# Fitting a helical minibinder to a DinB family protein

How can a small protein cover exposed aromatic rings and aliphatic side chains without stranding the polar groups between them? That was the problem posed by this largely helical site on a DinB family protein from a Chloroflexota bacterium.

The target sequence: MSDSETSRRWLMKALREASGEMYDLMMRALRDSMPDAEALINRAWRHETISAWQLGHLLFQDVEDLPLHDYEWLEQVNVPDCYEQLREWYSTREQISAVLYMISSFEWERTANHRFQGELSVESIVRSMHQTDLEILNTLRAQLQPT

The starting binder, 79 residues long: ERREAQRERVREAAEEMFDYLDDRWDGSDPEDAYEVFSALSALWRFIALASALLYFLEEFDDDDDDDLFFFLLFLLLFR

This is the structural model for those sequences.
């Protein structure tokens, strides 16, 4: 098994473990009325929505350039309440993860150009999803720990 | 061969659906854009389901412990 394949399997495991903890902590943050809970959930939901769009184009279309549906456009969108955003985020994460387990090394390495983010690959998008998970988790863990 | 042709059919269907969603996003007012997000989520559910069913059929040919794993993922996608 190559170093790339091993790294991708660890990434997939990390995504699954993070998503479970994120769901639990975000739900707790809403119930405990944590001041930034809604903003963190919205950040997760927007990032996942953009990632789902980009991954879909990379995996299922032959594109040279990714569409520019980004955070700026999403800031103008009316969104559902935070519980609906959290449910949608978690459902989307499970669906993307299931597909990613089935793709080949060639598909992980597929690339396209984003006008503002540069060249993106399936792997780079998934790693960005994981980095966002870690940033949100660090915030949740810091603010929800008992003292 | 058969497996590859079936996977290509899923790719072609997904391509058509993403083209449709791209057209809808470009024309959407922000008030209506949540329907596009719901459609995006439904599309990923379809892709995950179709891919899991094709993967499951392949595993019948090969006898692999992964059959149970992907069947369980399939059930989770419908919850």
């Amino acid at each position: 098994m190559s170093d790339s394949e091993t790294s991708r399997r660890w990434l997939m495991k990390a995504l699954r473990e993070a998503s479970g903890e994120m769901y639990d902590l975000m739900m707790r943050a809403l119930r405990d009325s944590m001041p930034d809970a809604e903003a963190l959930i919205n950040r997760a939901w927007r990032h996942e929505t953009i990632s789902a769009w980009q991954l879909g184009h990379l995996l299922f279309q032959d594109v040279e350039d990714l569409p520019l549906h980004d955070y700026e456009w999403l800031e103008q969108v009316n969104v559902p309440d935070c519980y609906e955003q959290l449910r949608e985020w978690y459902s989307t994460r499970e669906q993307i993860s299931a597909v990613l387990y089935m793709i080949s090394s060639f598909e992980w390495e597929r690339t396209a150009n984003h006008r503002f983010q540069g060249e993106l690959s399936v792997e780079s998008i998934v790693r960005s999803m994981h980095q966002t998970d870690l940033e949100i988790l660090n915030t949740l863990r810091a603010q929800l720990q008992p003292t | 061969e058969r497996r590859e042709a079936q996977r290509e059919r899923v790719r072609e269907a997904a391509e058509e659906m993403f083209d449709y969603l791209d057209d809808r996003w470009d024309g959407s007012d922000p008030e209506d854009a949540y329907e596009v997000f719901s459609a995006l989520s439904a599309l990923w559910r379809f892709i995950a389901l179709a891919s899991a069913l094709l993967y499951f059929l392949e595993e019948f040919d090969d006898d692999d412990d992964d059959d149970l794993f992907f069947f369980l993922l399939f059930l989770l996608l419908f919850r």

Every complex here was a computed model, so the structures and the binding outcomes were predictions, not measurements.

The binder met the target with its first two helices. Each candidate was made from the best design so far, which we will call the reference, and was compared with it.

## L to V at position 73

We began in helix 3, where binder L73 had no steady contact with the target. Valine left predicted binding about the same. It made no contact either, which probably explained the tolerance, although elsewhere binder V36 settled against target W73.

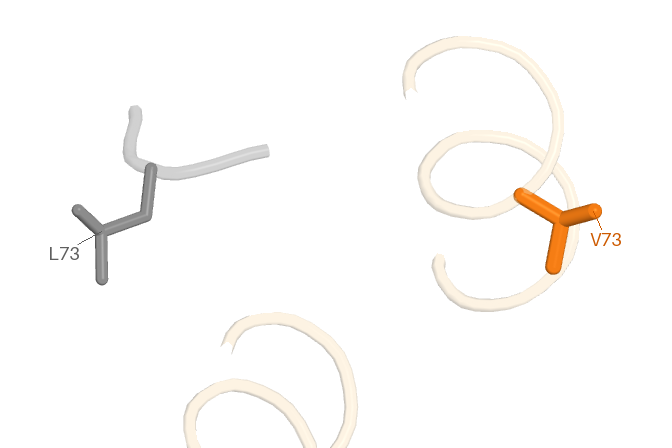
L to V at position 73, with the old binder overlaid on the new pose: old side chain gray, new orange, and no target residue (otherwise blue) near enough to draw. The close-ups each come from a single predicted structure, whose polar contacts are dashed; a bond that most other predictions lack is treated as absent in the text.

## L to V at position 40

Binder L40, in helix 2, rested against target W53. Shortening it to valine was predicted to weaken binding, and the binder could no longer be placed with confidence. Leucine's reach toward the tryptophan ring likely mattered.

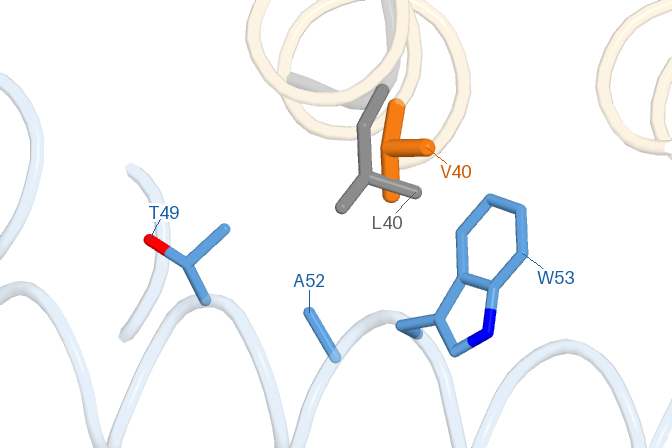
L to V at position 40, with target T49, A52 and W53.

## F to I at position 37

One turn away, binder F37 lay among target W45, T49, L74 and V77. With isoleucine, the candidate scored level with the reference. It kept those partners and added target W73, suggesting that this patch did not require an aromatic ring.

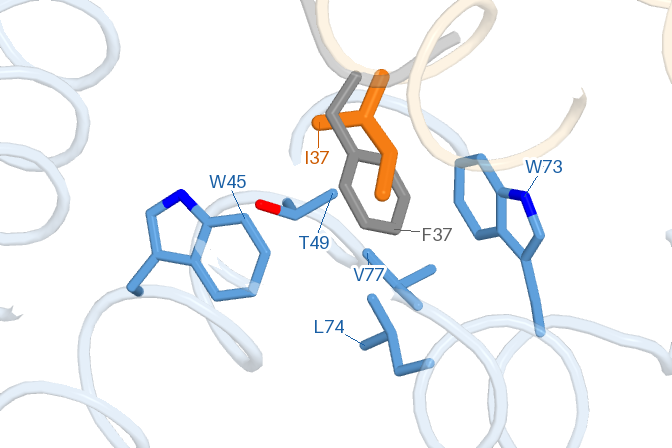
F to I at position 37, with target W45, T49, W73, L74 and V77.

## F to Q at position 69

Binder F69, in helix 3, had no regular target partner. Glutamine made little predicted difference. It also stayed off the interface, a plausible reason, though binder E15 stopped packing against target Q61.

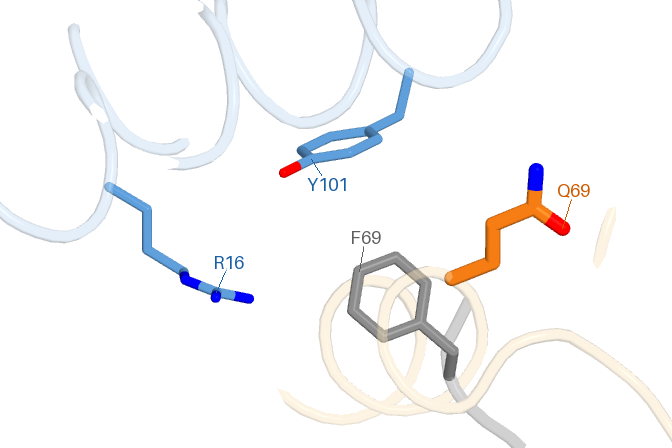
F to Q at position 69, with target R16 and Y101.

## F to Q at position 18

In helix 1, binder F18 covered target W53, G56, H57 and Q61. Here glutamine was inferior by the score, and no reliable pose emerged. A polar amide was presumably a poor replacement for the nonpolar surface covering this patch.

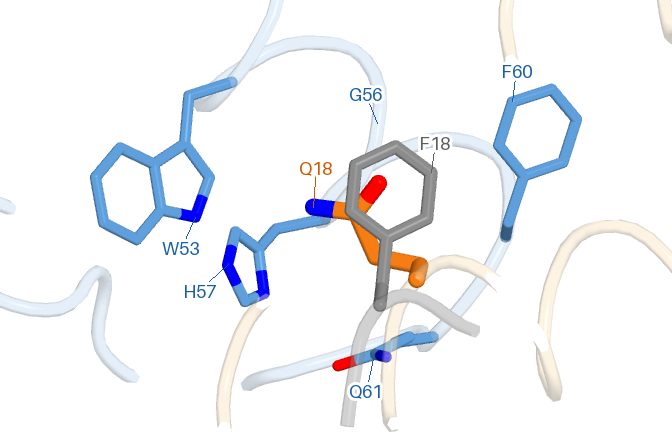
F to Q at position 18, with target W53, G56, H57, F60 and Q61.

## P to V at position 30 and S to L at position 51

Along helix 2, binder P30 touched target Q76, while binder S51 only grazed target M102. Together, the substitutions left the score essentially unchanged. The valine kept target Q76, and the leucine reached target V99 and M102, so the added contacts brought no net benefit.

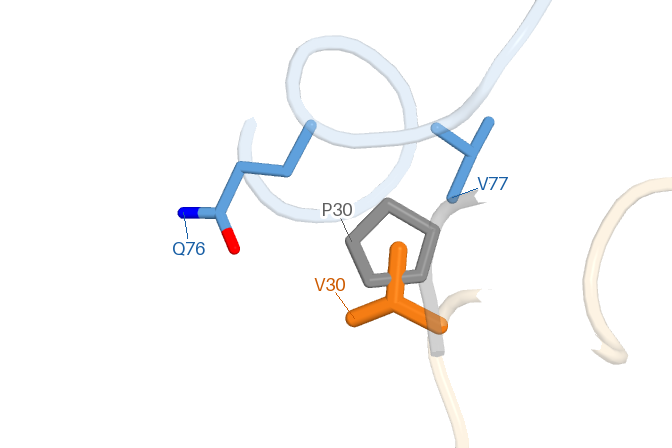
P to V at position 30, with target Q76 and V77.

## L to K at position 40 and R to Y at position 79

Binder L40 leaned on target W53, whereas the binder's terminal R79 had no lasting contact. This pair was predicted to weaken binding, and it left the pose uncertain. Burying a charge at position 40 seemed the likelier cause, though neither substitution was tested alone.

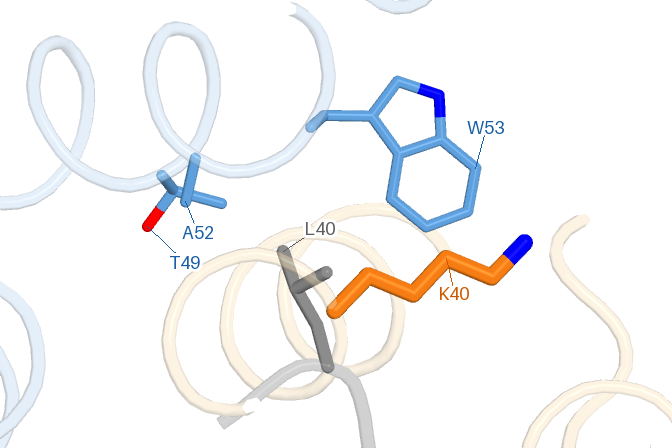
L to K at position 40, overlaid on the earlier design's pose, with target T49, A52 and W53.

## F to Y at position 69

We returned to binder F69, still without a target partner. Tyrosine was neither superior nor inferior by the score. Its added hydroxyl found no steady contact, consistent with a position outside the interface.

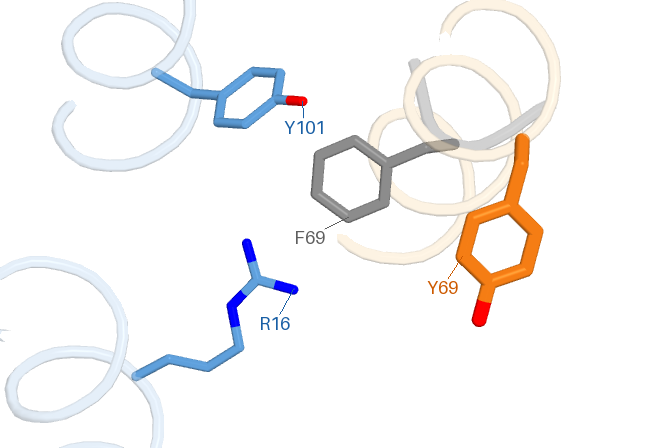
F to Y at position 69, with target R16 and Y101.

## W to Y at position 25 and F to M at position 69

Binder W25, in helix 1, nestled among target W53, H69 and W73, while binder F69 lay clear. Predicted binding held steady. Tyrosine kept the same partners, methionine found none, and binder A52 gained target M102. A smaller aromatic ring apparently sufficed in this setting.

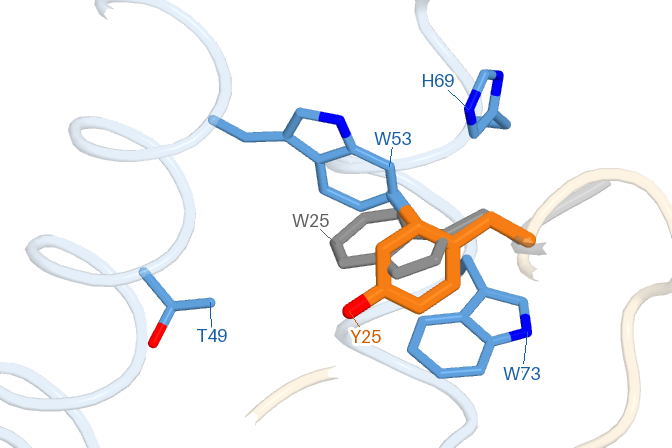
W to Y at position 25, with target T49, W53, H69 and W73.

## S to N at position 41

Binder S41, in helix 2, hydrogen-bonded to target E88. Asparagine scored about the same. It bonded instead to target S91, T92 and Q95, perhaps an even trade because each polar group had to give up water to pair.

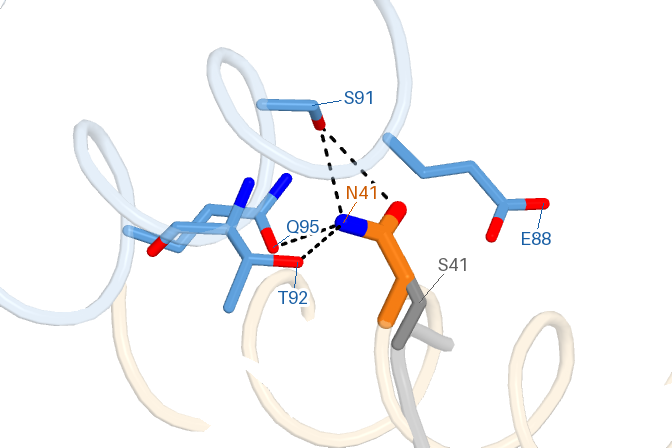
S to N at position 41, with target E88, S91, T92 and Q95.

## D to S at position 26, E to N at position 31 and A to I at position 33

Near the turn between the first two helices, binder D26 and E31 brushed target H69 and N78, respectively, and binder A33 touched target W73 and V77. The score hardly moved. Serine made no steady contact, asparagine hydrogen-bonded to target N78, and isoleucine kept only target V77. Helix 1 also lost contacts with target H57 and Q61, so gains and losses may have cancelled.

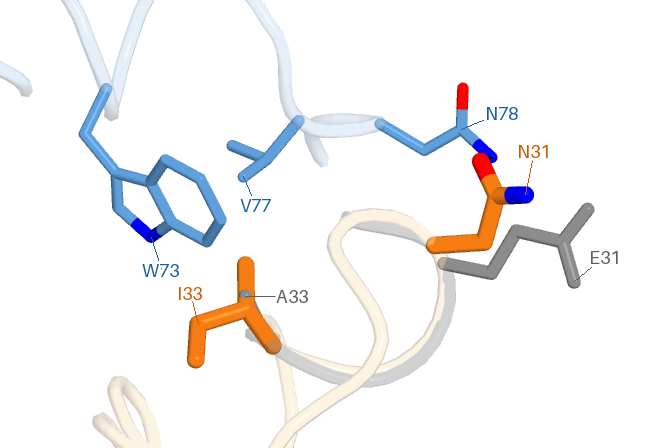
A to I at position 33 and E to N at position 31, with target W73, V77 and N78.

## S to L at position 51

Binder S51, at the fringe of target M102, was now changed alone. Leucine was predicted to strengthen binding, and this candidate became the reference. It packed against the methionine, a nonpolar match that probably outweighed losing binder E15's backbone hydrogen bond to target Q61 and binder F18's contact with target H57. By implication, valine at position 30 may have masked the benefit earlier.

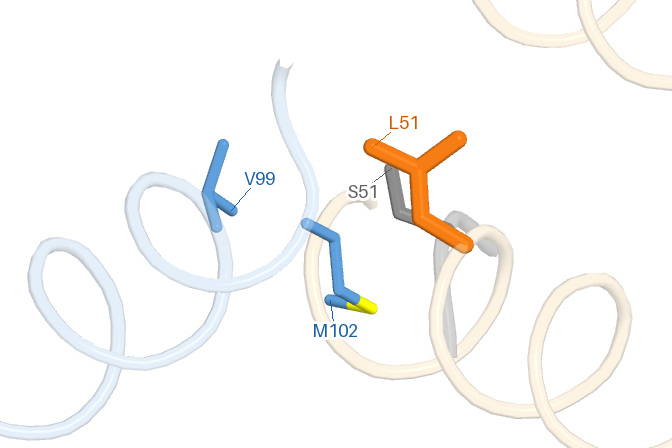
S to L at position 51, with target V99 and M102.

## E to A at position 16

Binder E16 sat in helix 1 without engaging the target. Alanine roughly tied the new reference. It made no contact either, so the charge appeared dispensable.

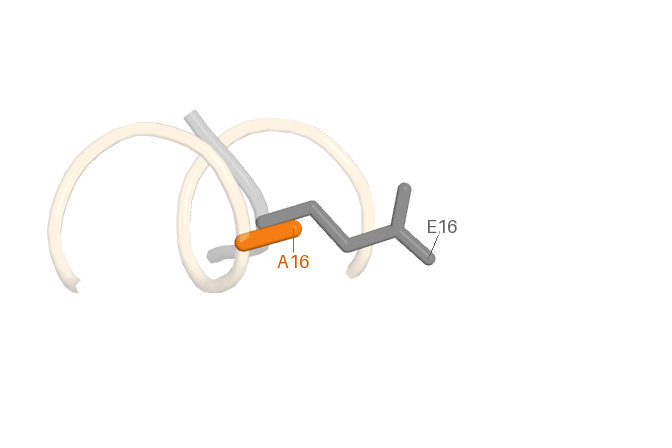
E to A at position 16, with no target residue near enough to draw.

## A to G at position 14, E to K at position 15 and V to D at position 36

Binder A14, E15 and V36 touched target F60, Q61 and W73, respectively. This candidate was far inferior by the score and had no dependable pose. Glycine could have loosened the helix, lysine reversed a charge, and aspartate likely suited a tryptophan face poorly, but their effects could not be separated.

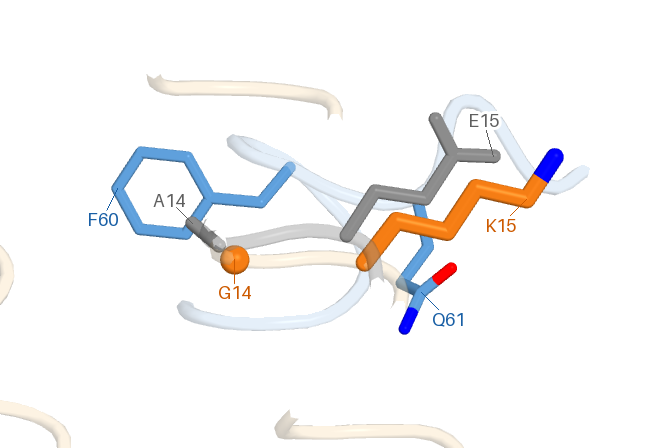
E to K at position 15 and A to G at position 14, with target F60 and Q61.

## F to L at position 18, F to V at position 37 and S to R at position 38

In the reference, binder F18 contacted target G56, F60 and Q61, and binder F37 contacted target W45, T49, W73 and V77. Binder S38 skimmed target E88. The combination was predicted to strengthen binding greatly, and all three substitutions were carried forward.

Leucine kept target G56 and Q61, valine kept target W45 and T49, and arginine only just reached target E84 and E88. New hydrogen bonds joined binder R11 to the backbone of target F60, and binder S41 to target T92. Smaller side chains may have let the helices reseat, with arginine complementing the acidic patch, but no single substitution could be credited.

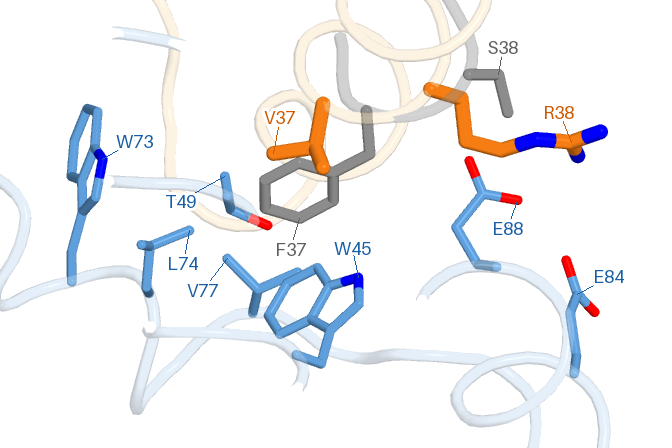
F to V at position 37 and S to R at position 38, with target residues including W45, T49, E84 and E88.

## A to G at position 14, W to Y at position 25 and A to P at position 33

Binder A14 met target F60, binder W25 spanned target W53, H69, W73 and L74, and binder A33 lightly touched target W73 and V77. Predicted binding weakened sharply. Proline packed against both of alanine's neighbors, but glycine and tyrosine kept only glancing contacts, and binder L21 lost target W53. Helix 1 seemed to have loosened its hold on the aromatic surface.

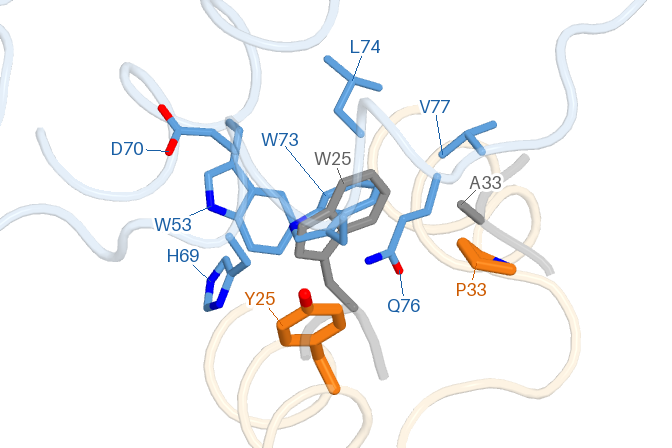
W to Y at position 25 and A to P at position 33, with target residues including W53, H69, W73 and V77.

## I to V at position 47 and Y to L at position 55

In helix 2, binder I47 lay against target F60 and V99. Binder Y55 touched target M102 and hydrogen-bonded to its backbone. Superior by the score, this candidate became the reference. Both new residues kept the packing partners, the hydrogen bond disappeared, and binder A52 joined in against target M102. Compact aliphatic groups may have fitted this patch better, though neither substitution was isolated.

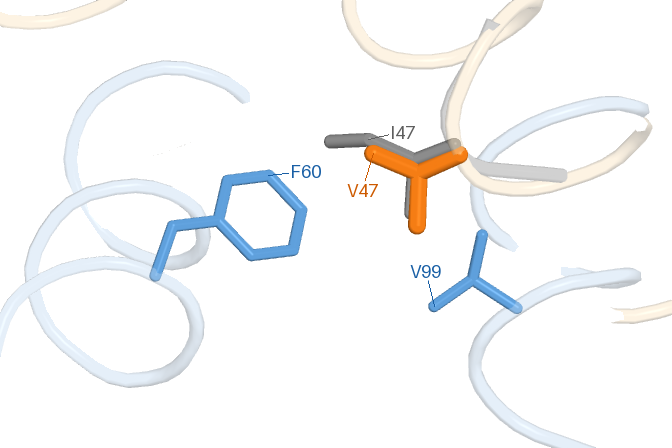
I to V at position 47, with target F60 and V99.

## D to E at position 22 and A to P at position 33

Binder D22, in helix 1, hydrogen-bonded to target W53, H57 and H69, while binder A33 touched target W73. The pair was predicted to weaken binding. Glutamate bonded to target H57 and Q61, and proline added target V77. The longer acid may have overshot a well-matched network, or proline, which lacks a backbone amide hydrogen, may have strained helix 2.

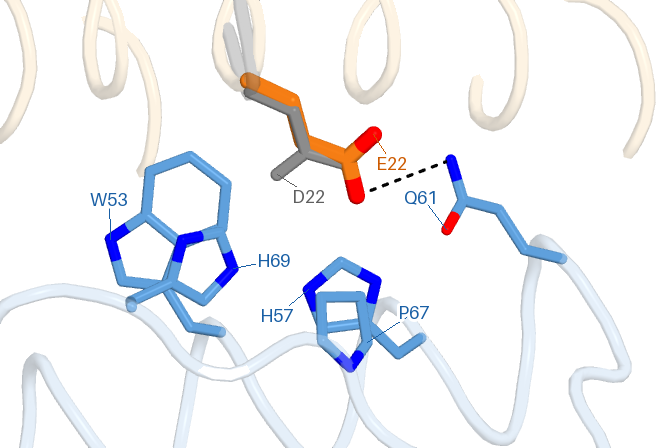
D to E at position 22, with target W53, H57, Q61, P67 and H69.

## W to Y at position 25 and A to P at position 33

Binder W25 again lay across target W53, H69, W73 and L74, with binder A33 beside target W73. By the score, this candidate was far inferior. Tyrosine lost target L74, and proline gained target V77. Farther along, binder R38 lost its salt bridge to target E88, and binder S41 its hydrogen bond to target T92.

Tyrosine had been tolerated earlier, whereas every candidate with this proline lost ground. That cast suspicion on proline, but it was never tested alone, and the reference had changed in between.

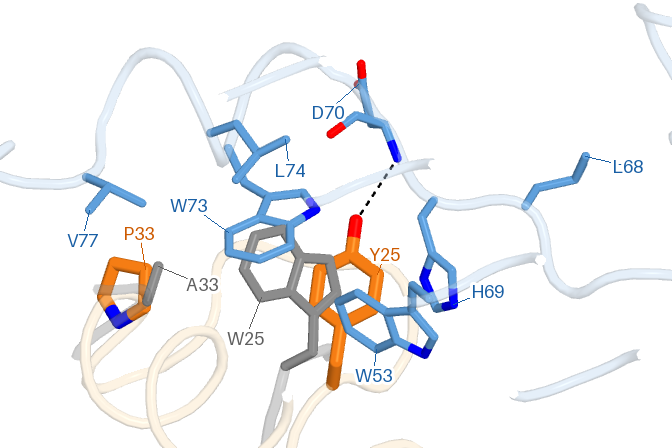
W to Y at position 25 and A to P at position 33, with target residues including W53, H69, W73, L74 and V77.

## The resulting design

The best design came from the candidate with I to V at position 47 and Y to L at position 55. It also inherited binder L51, L18, V37 and R38. It was far superior to the start by the score, with a confidently predicted interface.

Its sequence: ERREAQRERVREAAEEMLDYLDDRWDGSDPEDAYEVVRALSALWRFVALALALLLFLEEFDDDDDDDLFFFLLFLLLFR

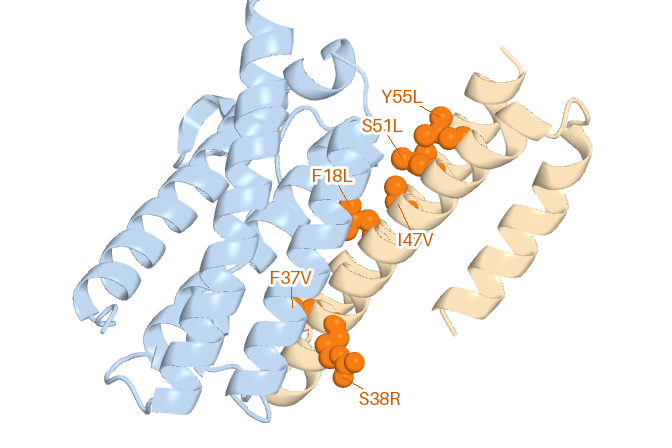
The whole final complex, with the target pale blue, the binder pale orange, and side chains that differ from the start as orange spheres.

## What this target wanted from a binder

The predictions favored nonpolar cover for the target's aromatic residues. Binder L21, W25 and L40 gathered around target W53, and binder A14, W44 and V47 around target F60, although binder L21 and W44 were never varied. Aliphatic side chains were favored, in combination, at binder positions 18 and 37, as were leucines at 51 and 55 beside target M102.

Around that core, the favored design placed polar partners: binder D22 among target W53, H57 and H69, binder S41 at target T92, and binder R7 and R38 opposite target E107 and E88.

The predictions argued against shortening binder L40 or putting a polar amide at position 18. On evidence from combined substitutions only, they also discouraged charges at binder positions 36 and 40, glycine at 14, lysine at 15, a longer acid at 22 and proline at 33, especially alongside tyrosine at 25. The substitutions tried off the interface, at positions 16, 69 and 73, offered no predicted gain.